Q: The target is a transcription regulator, an AsnC/Lrp ligand binding domain-containing protein, and the binder is an antibody Fv.

Target sequence: MVKSCILVNCKLLKTKKVVDLAKKQPGVKQVFPVHGRWDIAISTDDLDLKSIAEIGMTIYKAEGVEIVETLVGYPEG

Starting design: VH: QVQLVQSGAEVKKPGSSVKVSCKASGGSFSDLIYHWVRQAPGQGLEWMGGILPSRGSTDYNQRFKGRVTITADESTSTAYMELSSLRSEDTAVYYCARGGDSLRLLSLPIYWGQGTLVTVSS VL: DIVMTQTPLSLSVTPGQPASISCRSSQSLLDSLGNNNLHWYLQKPGQSPQLLIYFASNRASGVPDRFSGSGSGTDFTLKISRVEAEDVGVYYCMQNYETPYTFGQGTKLEIK

A model of the two together, with the target as the first chain:
Amino acid sequence: MVKSCILVNCKLLKTKKVVDLAKKQPGVKQVFPVHGRWDIAISTDDLDLKSIAEIGMTIYKAEGVEIVETLVGYPEG
Amino acid sequence: QVQLVQSGAEVKKPGSSVKVSCKASGGSFSDLIYHWVRQAPGQGLEWMGGILPSRGSTDYNQRFKGRVTITADESTSTAYMELSSLRSEDTAVYYCARGGDSLRLLSLPIYWGQGTLVTVSS
Amino acid sequence: DIVMTQTPLSLSVTPGQPASISCRSSQSLLDSLGNNNLHWYLQKPGQSPQLLIYFASNRASGVPDRFSGSGSGTDFTLKISRVEAEDVGVYYCMQNYETPYTFGQGTKLEIK
Repeated sequence: MVKSCILVNCKLLKTKKVVDLAKKQPGVKQVFPVHGRWDIAISTDDLDLKSIAEIGMTIYKAEGVEIVETLVGYPEG
Repeated sequence: QVQLVQSGAEVKKPGSSVKVSCKASGGSFSDLIYHWVRQAPGQGLEWMGGILPSRGSTDYNQRFKGRVTITADESTSTAYMELSSLRSEDTAVYYCARGGDSLRLLSLPIYWGQGTLVTVSS
Repeated sequence: DIVMTQTPLSLSVTPGQPASISCRSSQSLLDSLGNNNLHWYLQKPGQSPQLLIYFASNRASGVPDRFSGSGSGTDFTLKISRVEAEDVGVYYCMQNYETPYTFGQGTKLEIK
């Protein structure tokens, strides 16, 4: 079980619908619309790698999503 | 002190193209969203599309079926809208509008240019 | 596309009296963050549109207290508590929940 952060880029003005989708995914802790290099930042609960991948894939398939980058938490002491 | 100053009125023949400019001042040009909205005489408002200059990314109302092209020049802080294959029903006032500078208001047209009348007459 | 329907399309008001304008959307504008993505604009005669109300109920900067917005989901109302001569123009509701952004038909406010 690890934490993750999922970063998303969207086509212009498509962010609201992707935020709505992301908030519905099991294991999603917070969804942050942002403005900068990325359009959306998502934090997850502690999940197995399969669950994290399923969240990422569901978002990747959504209309208006261009890039999904999943950052898996580094386990330390 | 945000100002959007648009190019002057134009008279065009059917089948030609028009390119309207919108020069922005009073803010960071590249990281804000610029919209184009038109209004036919005596009619309501119709959103045409928008651009984020820093990425060059655009979104268009599909009603225009690829006739509209929105661009931006960061060096002059100017947004452009080009409408091709003009028809008489394209006669309208064309407005540019800028979004707010907070995340919540970024996509919302808040500051408006003075409008540019484009008349399409055979 | 989301259809925005305003009523009435025309309104004639005695100065000092209230006015009310309704806007209905063809689908809910309430997003998962709790925002109603419905906004009101005023276009005074010969002028560009100006934002009055954003997210259903928040007054834009410089907009007098006599303007208020309410509603949620699909049904929204703009109210003017005491109409003044400067309030003349056409009022539009607009949604930015999804593209294309769409406006209502407009409500023309006139002074009797």

Where do the two meet?

A: The site includes a greasy loop at L12 and L13, a charged helix bearing K14, K16, K17, D20, K23 and K24, and a stretch from P33 to D39. Binder residues carry VH or VL here, and unprefixed ones are the target's. Numbering is sequential along each chain. All structures and binding outcomes are computed predictions, not measurements. Each candidate is made from, and compared with, the best design so far, called the parent.

Q: What do VH S57F and VH S107M do together?

A: Predicted affinity falls sharply. In the parent, VH S57 grazes L12 and VH S107 hydrogen-bonds to K16. Methionine is a poor substitute for that hydroxyl, and both changes add bulk, but the new pose is too uncertain to show which matters.

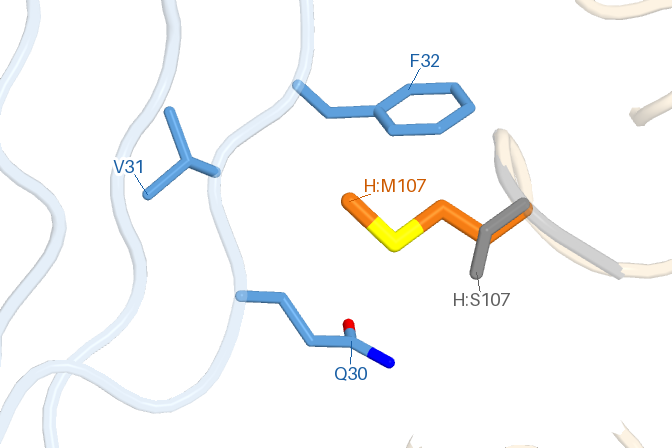
VH S107M near target Q30, V31 and F32, with the old binder overlaid on the new pose (old side chain gray, new orange, target blue). These views use one predicted model apiece and draw its polar contacts as dashes; the description keeps to bonds found in a majority of the models.

Q: How about VL S32D with VL L33Y, in CDR-L1?

A: That candidate ranks lower. VL S32 hydrogen-bonds to D20, and VL L33 rests on V19 and P33. Aspartate might repel D20, or tyrosine might crowd the hydrophobic patch; without a reliable pose, both are guesses.

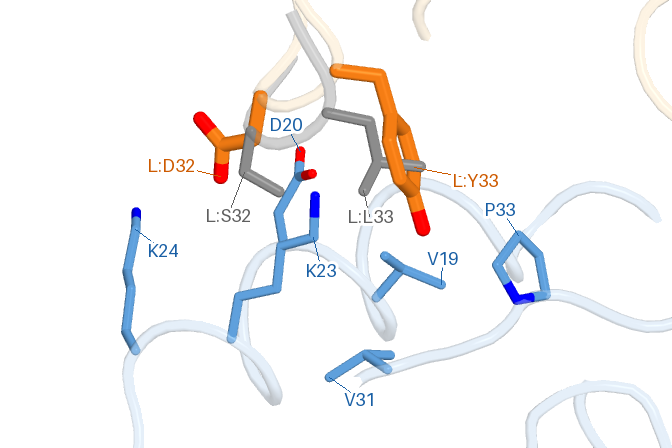
VL S32D and VL L33Y with target V19, D20, K23 and P33.

Q: And VL T99S, in CDR-L3?

A: Predicted binding is about the same, so the parent stays. Serine keeps the hydrogen bond to K14 but gives up packing against L13, suggesting that threonine's methyl group adds little.

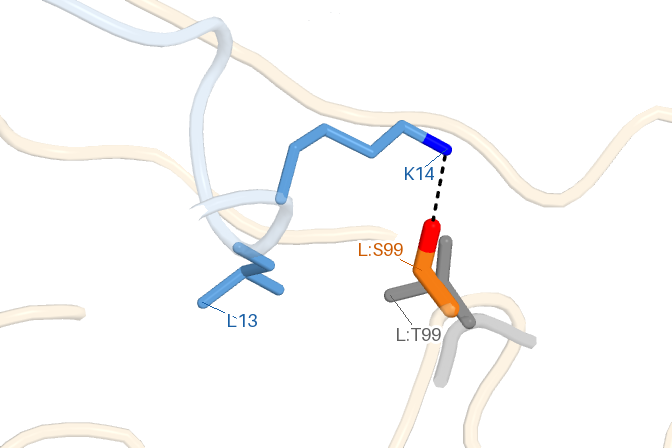
VL T99S beside target L13 and K14.

Q: What about VL E98S with VL T99M?

A: They bring a large predicted loss. They remove the acid that pairs with K17 and the hydroxyl that bonds to K14. No dependable pose emerges, so their separate effects are unclear.

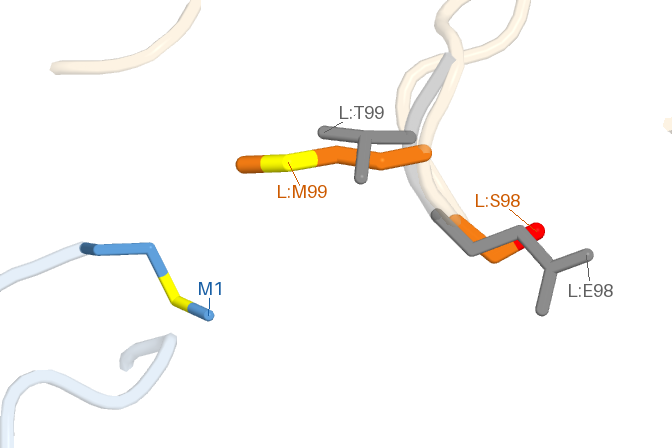
VL T99M and VL E98S with target M1, the old binder overlaid on the new pose.

Q: How does VH S57W with VL Y101R fare?

A: It comes out far behind in the prediction. A big ring replaces a serine at the edge of L12, and a charge replaces the tyrosine lying against L13. Either could disturb this greasy patch, though the candidate's placement is uncertain.

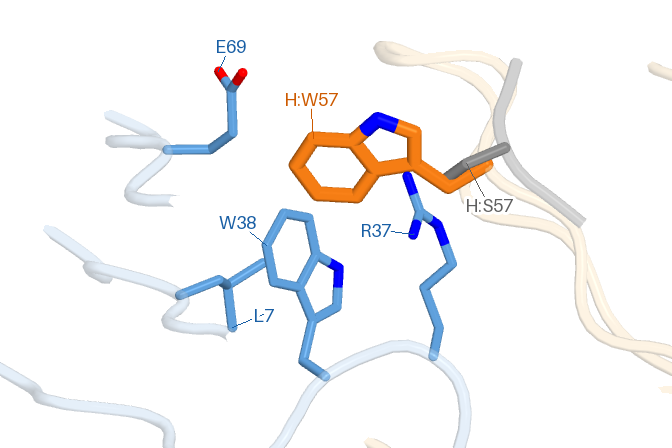
VH S57W with target L7, R37, W38 and E69, the old binder overlaid on the new pose.

Q: And VL S32A with VL E98G?

A: The ranking hardly moves, and neither is kept. VL A32 retains the backbone hydrogen bond to D20, though the hydroxyl's bond goes. The VL E98 salt bridge to K17 and the VH S107 bond to K16 also go, so these polar contacts appear dispensable here.

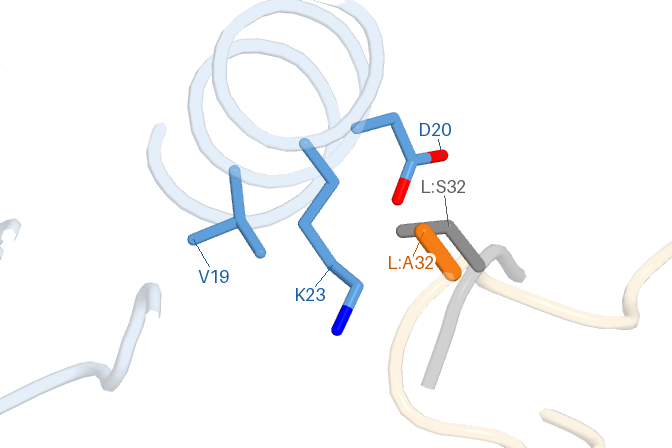
VL S32A beside target V19, D20 and K23.

Q: What happens with VH L106Y and VL N96D?

A: Predicted affinity rises, and this becomes the parent. VL D96 keeps the backbone hydrogen bond to K16 and adds a salt bridge, while VL N37 gains a bond to the same lysine. VH Y106 lies against H35, as leucine does. Hydrogen bonds from VH D31 to H35 and VH S107 to K16 are lost. Pairing the lysine's charge is a plausible cause, but neither change is tested alone.

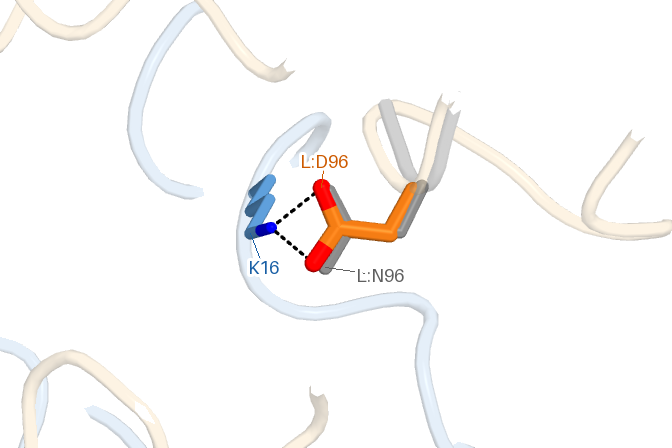
VL N96D beside target K16.

Q: What about VH L52I with VL Y97W?

A: Predicted binding is weaker. Isoleucine sits more snugly on L12 and tryptophan adds contact with K16, but the VL Y97 hydrogen bond to D20 disappears. So do the VH D59 salt bridge to K14 and the packing of VL S32 against D20 and K23. The new packing apparently fails to compensate.

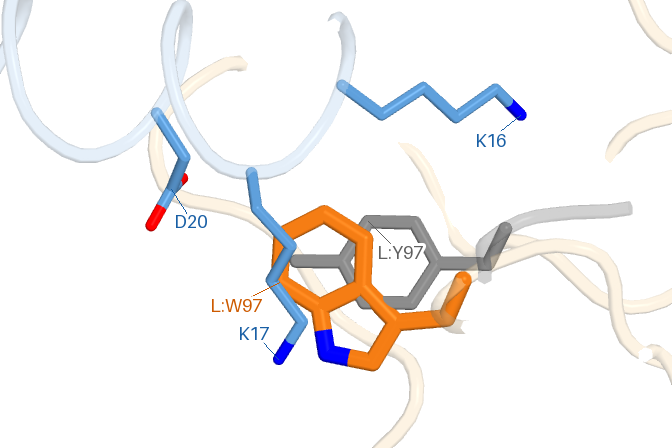
VL Y97W with target K16, K17 and D20.

Q: And VH S107A with VL Y101S?

A: The pair ranks lower. VH S107 only brushes L13 and K16 in this parent, whereas VL Y101 presses against L13, and its replacement makes no lasting contact. Losing that ring is the likelier cause, though VL S32 also slips off K23.

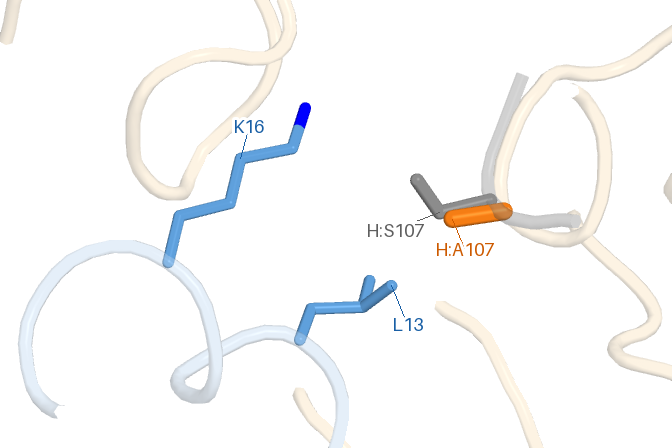
VH S107A near target L13 and K16.

Q: What does VH I33P do, in CDR-H1?

A: It gives a predicted loss. Proline contacts L12, as isoleucine does, but VH L103 loses its packing against V34. Proline's constrained backbone may shift the neighbouring loops.

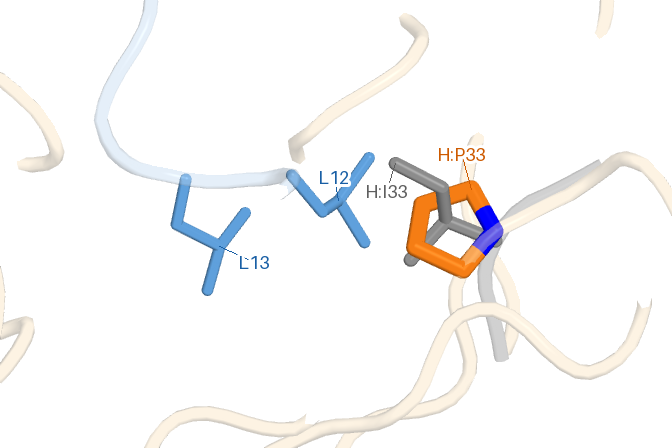
VH I33P beside target L12 and L13.

Q: How about VL S32E?

A: It comes out ahead in the prediction and is carried forward. Glutamate gives up serine's side-chain bond to D20, keeps the backbone one, and reaches K24 for a salt bridge. That seems to outweigh VL D31 now lying near the like-charged D20. The earlier aspartate may be too short for this, but its accompanying change clouds the comparison.

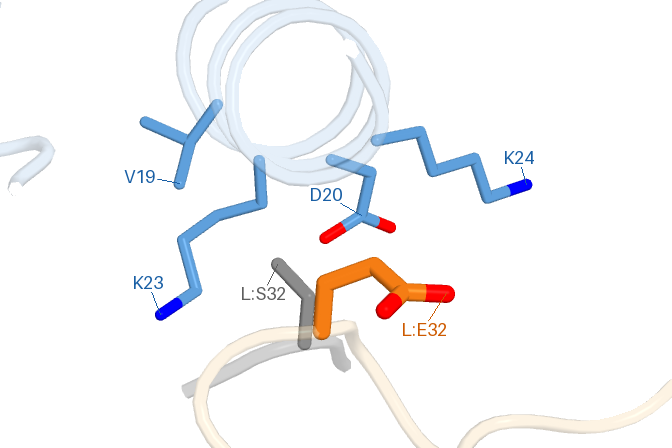
VL S32E with target V19, D20, K23 and K24.

Q: And VH D59E with VH R104P?

A: This candidate ranks higher and becomes the parent. The longer acid in CDR-H2 holds the K14 salt bridge while also lying against L12. VH H35 gains packing against L13, and VL Y97 against K16. Neither residue at VH 104 makes steady contact, but proline could stiffen CDR-H3, so the credit cannot be assigned.

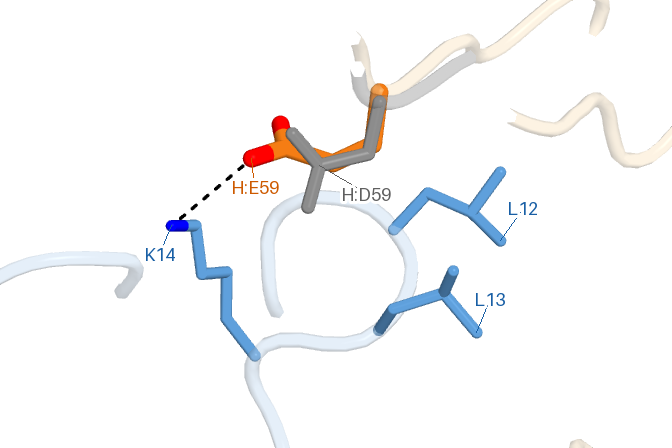
VH D59E with target L12, L13 and K14.

Q: What does VL L33E do?

A: Predicted affinity falls. Leucine covers V19, K23 and P33, while glutamate keeps only the first two. Despite the nearby lysine, this spot seems to prefer a hydrophobic side chain.

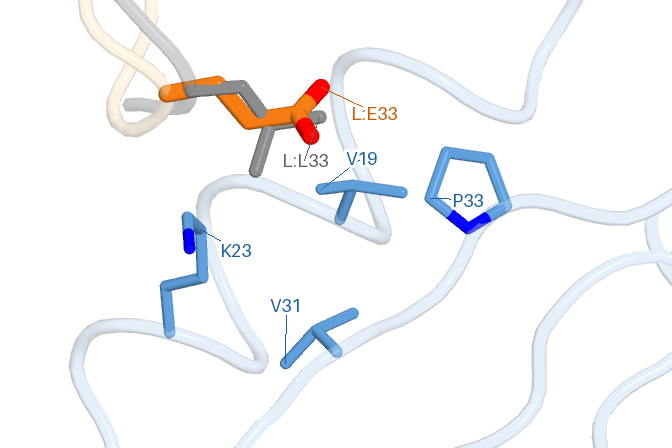
VL L33E with target V19, K23, V31 and P33.

Q: And VH L52S, in CDR-H2?

A: Predicted binding is much weaker. Either residue only skims L12, but with serine, VH R55 loses its hydrogen bonds to the backbone of G36 and R37, and VH H35 leaves L13. The leucine probably braces neighbours that make the contacts.

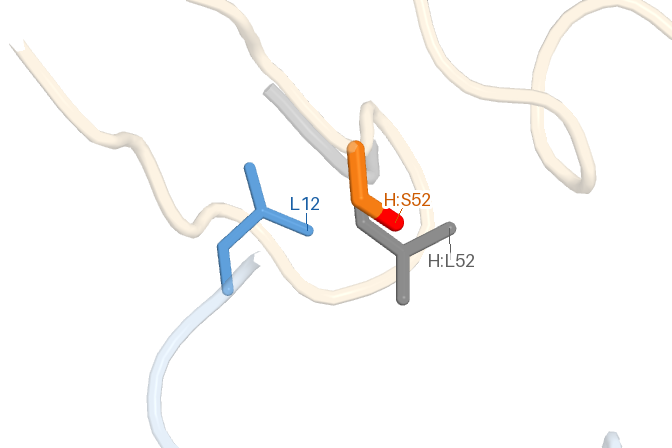
VH L52S near target L12.

Q: What about VH Y106R with VL T99S?

A: They rank about level with the parent, which stays. Arginine reproduces tyrosine's packing and hydrogen bond with H35. VL S99 loses both the K14 bond and the L13 contact, while VH E59 picks up packing against L13.

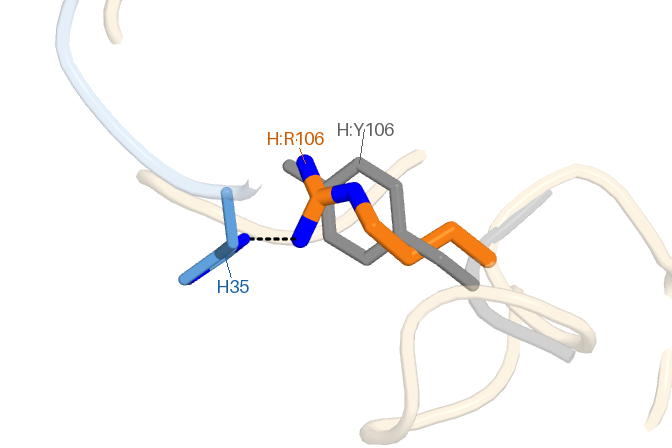
VH Y106R beside target H35.

Q: And VH Y106K alone?

A: Predicted affinity is essentially unchanged, and it is not kept. Lysine also lies along H35 and hydrogen-bonds to it, so an aromatic ring seems unnecessary.

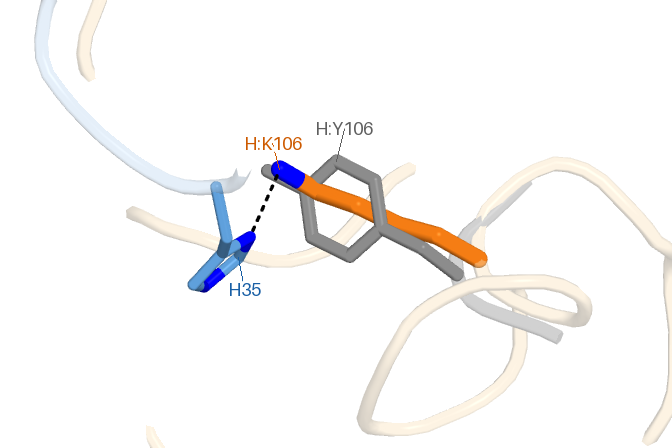
VH Y106K beside target H35.

Q: How does VL T99Y fare?

A: It ranks far lower. Threonine fits against L13 and bonds to K14, whereas the tyrosine candidate has no trustworthy pose. Since serine is tolerated and the methionine candidate also falls far behind, limited room is a reasonable inference.

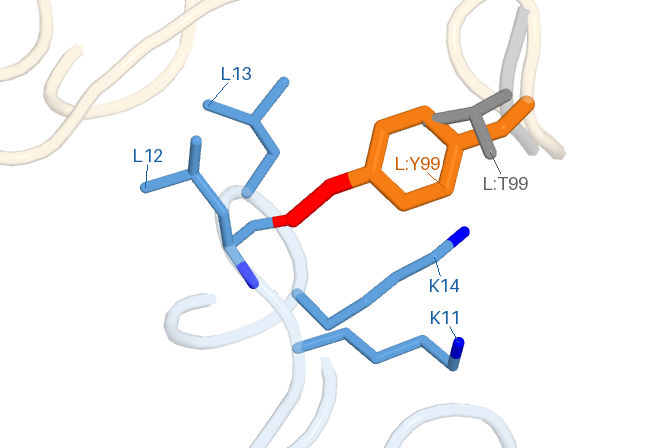
VL T99Y with target K11, L12, L13 and K14, the old binder overlaid on the new pose.

Q: And VH Y106W?

A: There is no clear predicted gain or loss, so tyrosine stays. Tryptophan covers H35 without the hydrogen bond, suggesting that packing suffices. Elsewhere, VH L52 settles against L12 and VH H35 loses L13.

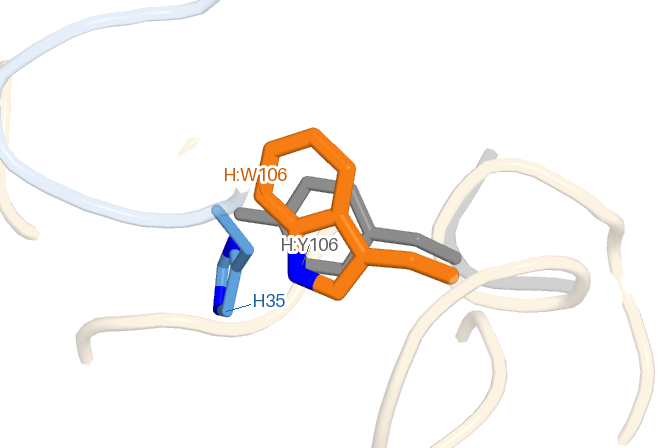
VH Y106W beside target H35.

Q: Which design ranks highest overall?

A: The one carrying VH D59E, VH R104P, VH L106Y, VL S32E and VL N96D. Its predicted binding is far stronger than the starting design's, with moderate confidence in the modelled interface.

Final design: VH: QVQLVQSGAEVKKPGSSVKVSCKASGGSFSDLIYHWVRQAPGQGLEWMGGILPSRGSTEYNQRFKGRVTITADESTSTAYMELSSLRSEDTAVYYCARGGDSLPLYSLPIYWGQGTLVTVSS VL: DIVMTQTPLSLSVTPGQPASISCRSSQSLLDELGNNNLHWYLQKPGQSPQLLIYFASNRASGVPDRFSGSGSGTDFTLKISRVEAEDVGVYYCMQDYETPYTFGQGTKLEIK

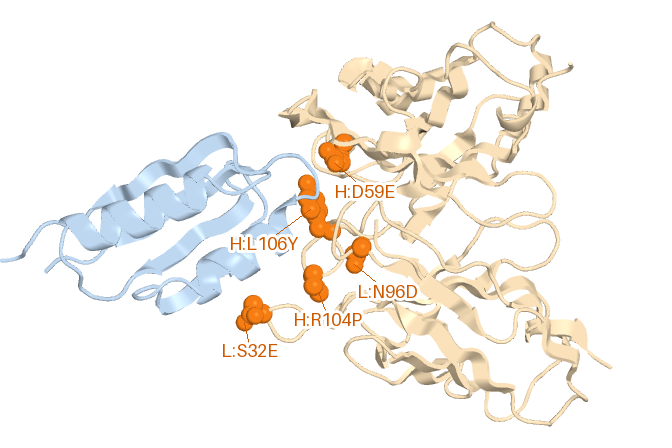
The whole final complex, target pale blue and binder pale orange, with side chains that differ from the start as orange spheres.

Q: What does this target want from a binder?

A: The predictions favor acids that reach the helix's lysines: VH E59 for K14, VL D96 for K16 and VL E32 for K24, though only the last is tested alone. The VL E98 bridge to K17 seems optional.

They also favor hydrophobic cover: VH I33, VH W47 and VL Y101 around L12 and L13, VL L33 on V19 and P33, and VH L103 on P33 and V34. Tyrosine at VL 97 supplies a hydrogen bond to D20, and VH R55 holds G36, R37 and D39, apparently supported by VH L52. Against H35, VH 106 accepts tyrosine, tryptophan, arginine or lysine about equally.

They argue against bulk at VL 99, an acid at VL 33, proline at VH 33 and shrinking VH 52 to serine. Large rings at VH 57 and replacements for VL Y101 also look unfavorable, although that evidence comes only from paired changes.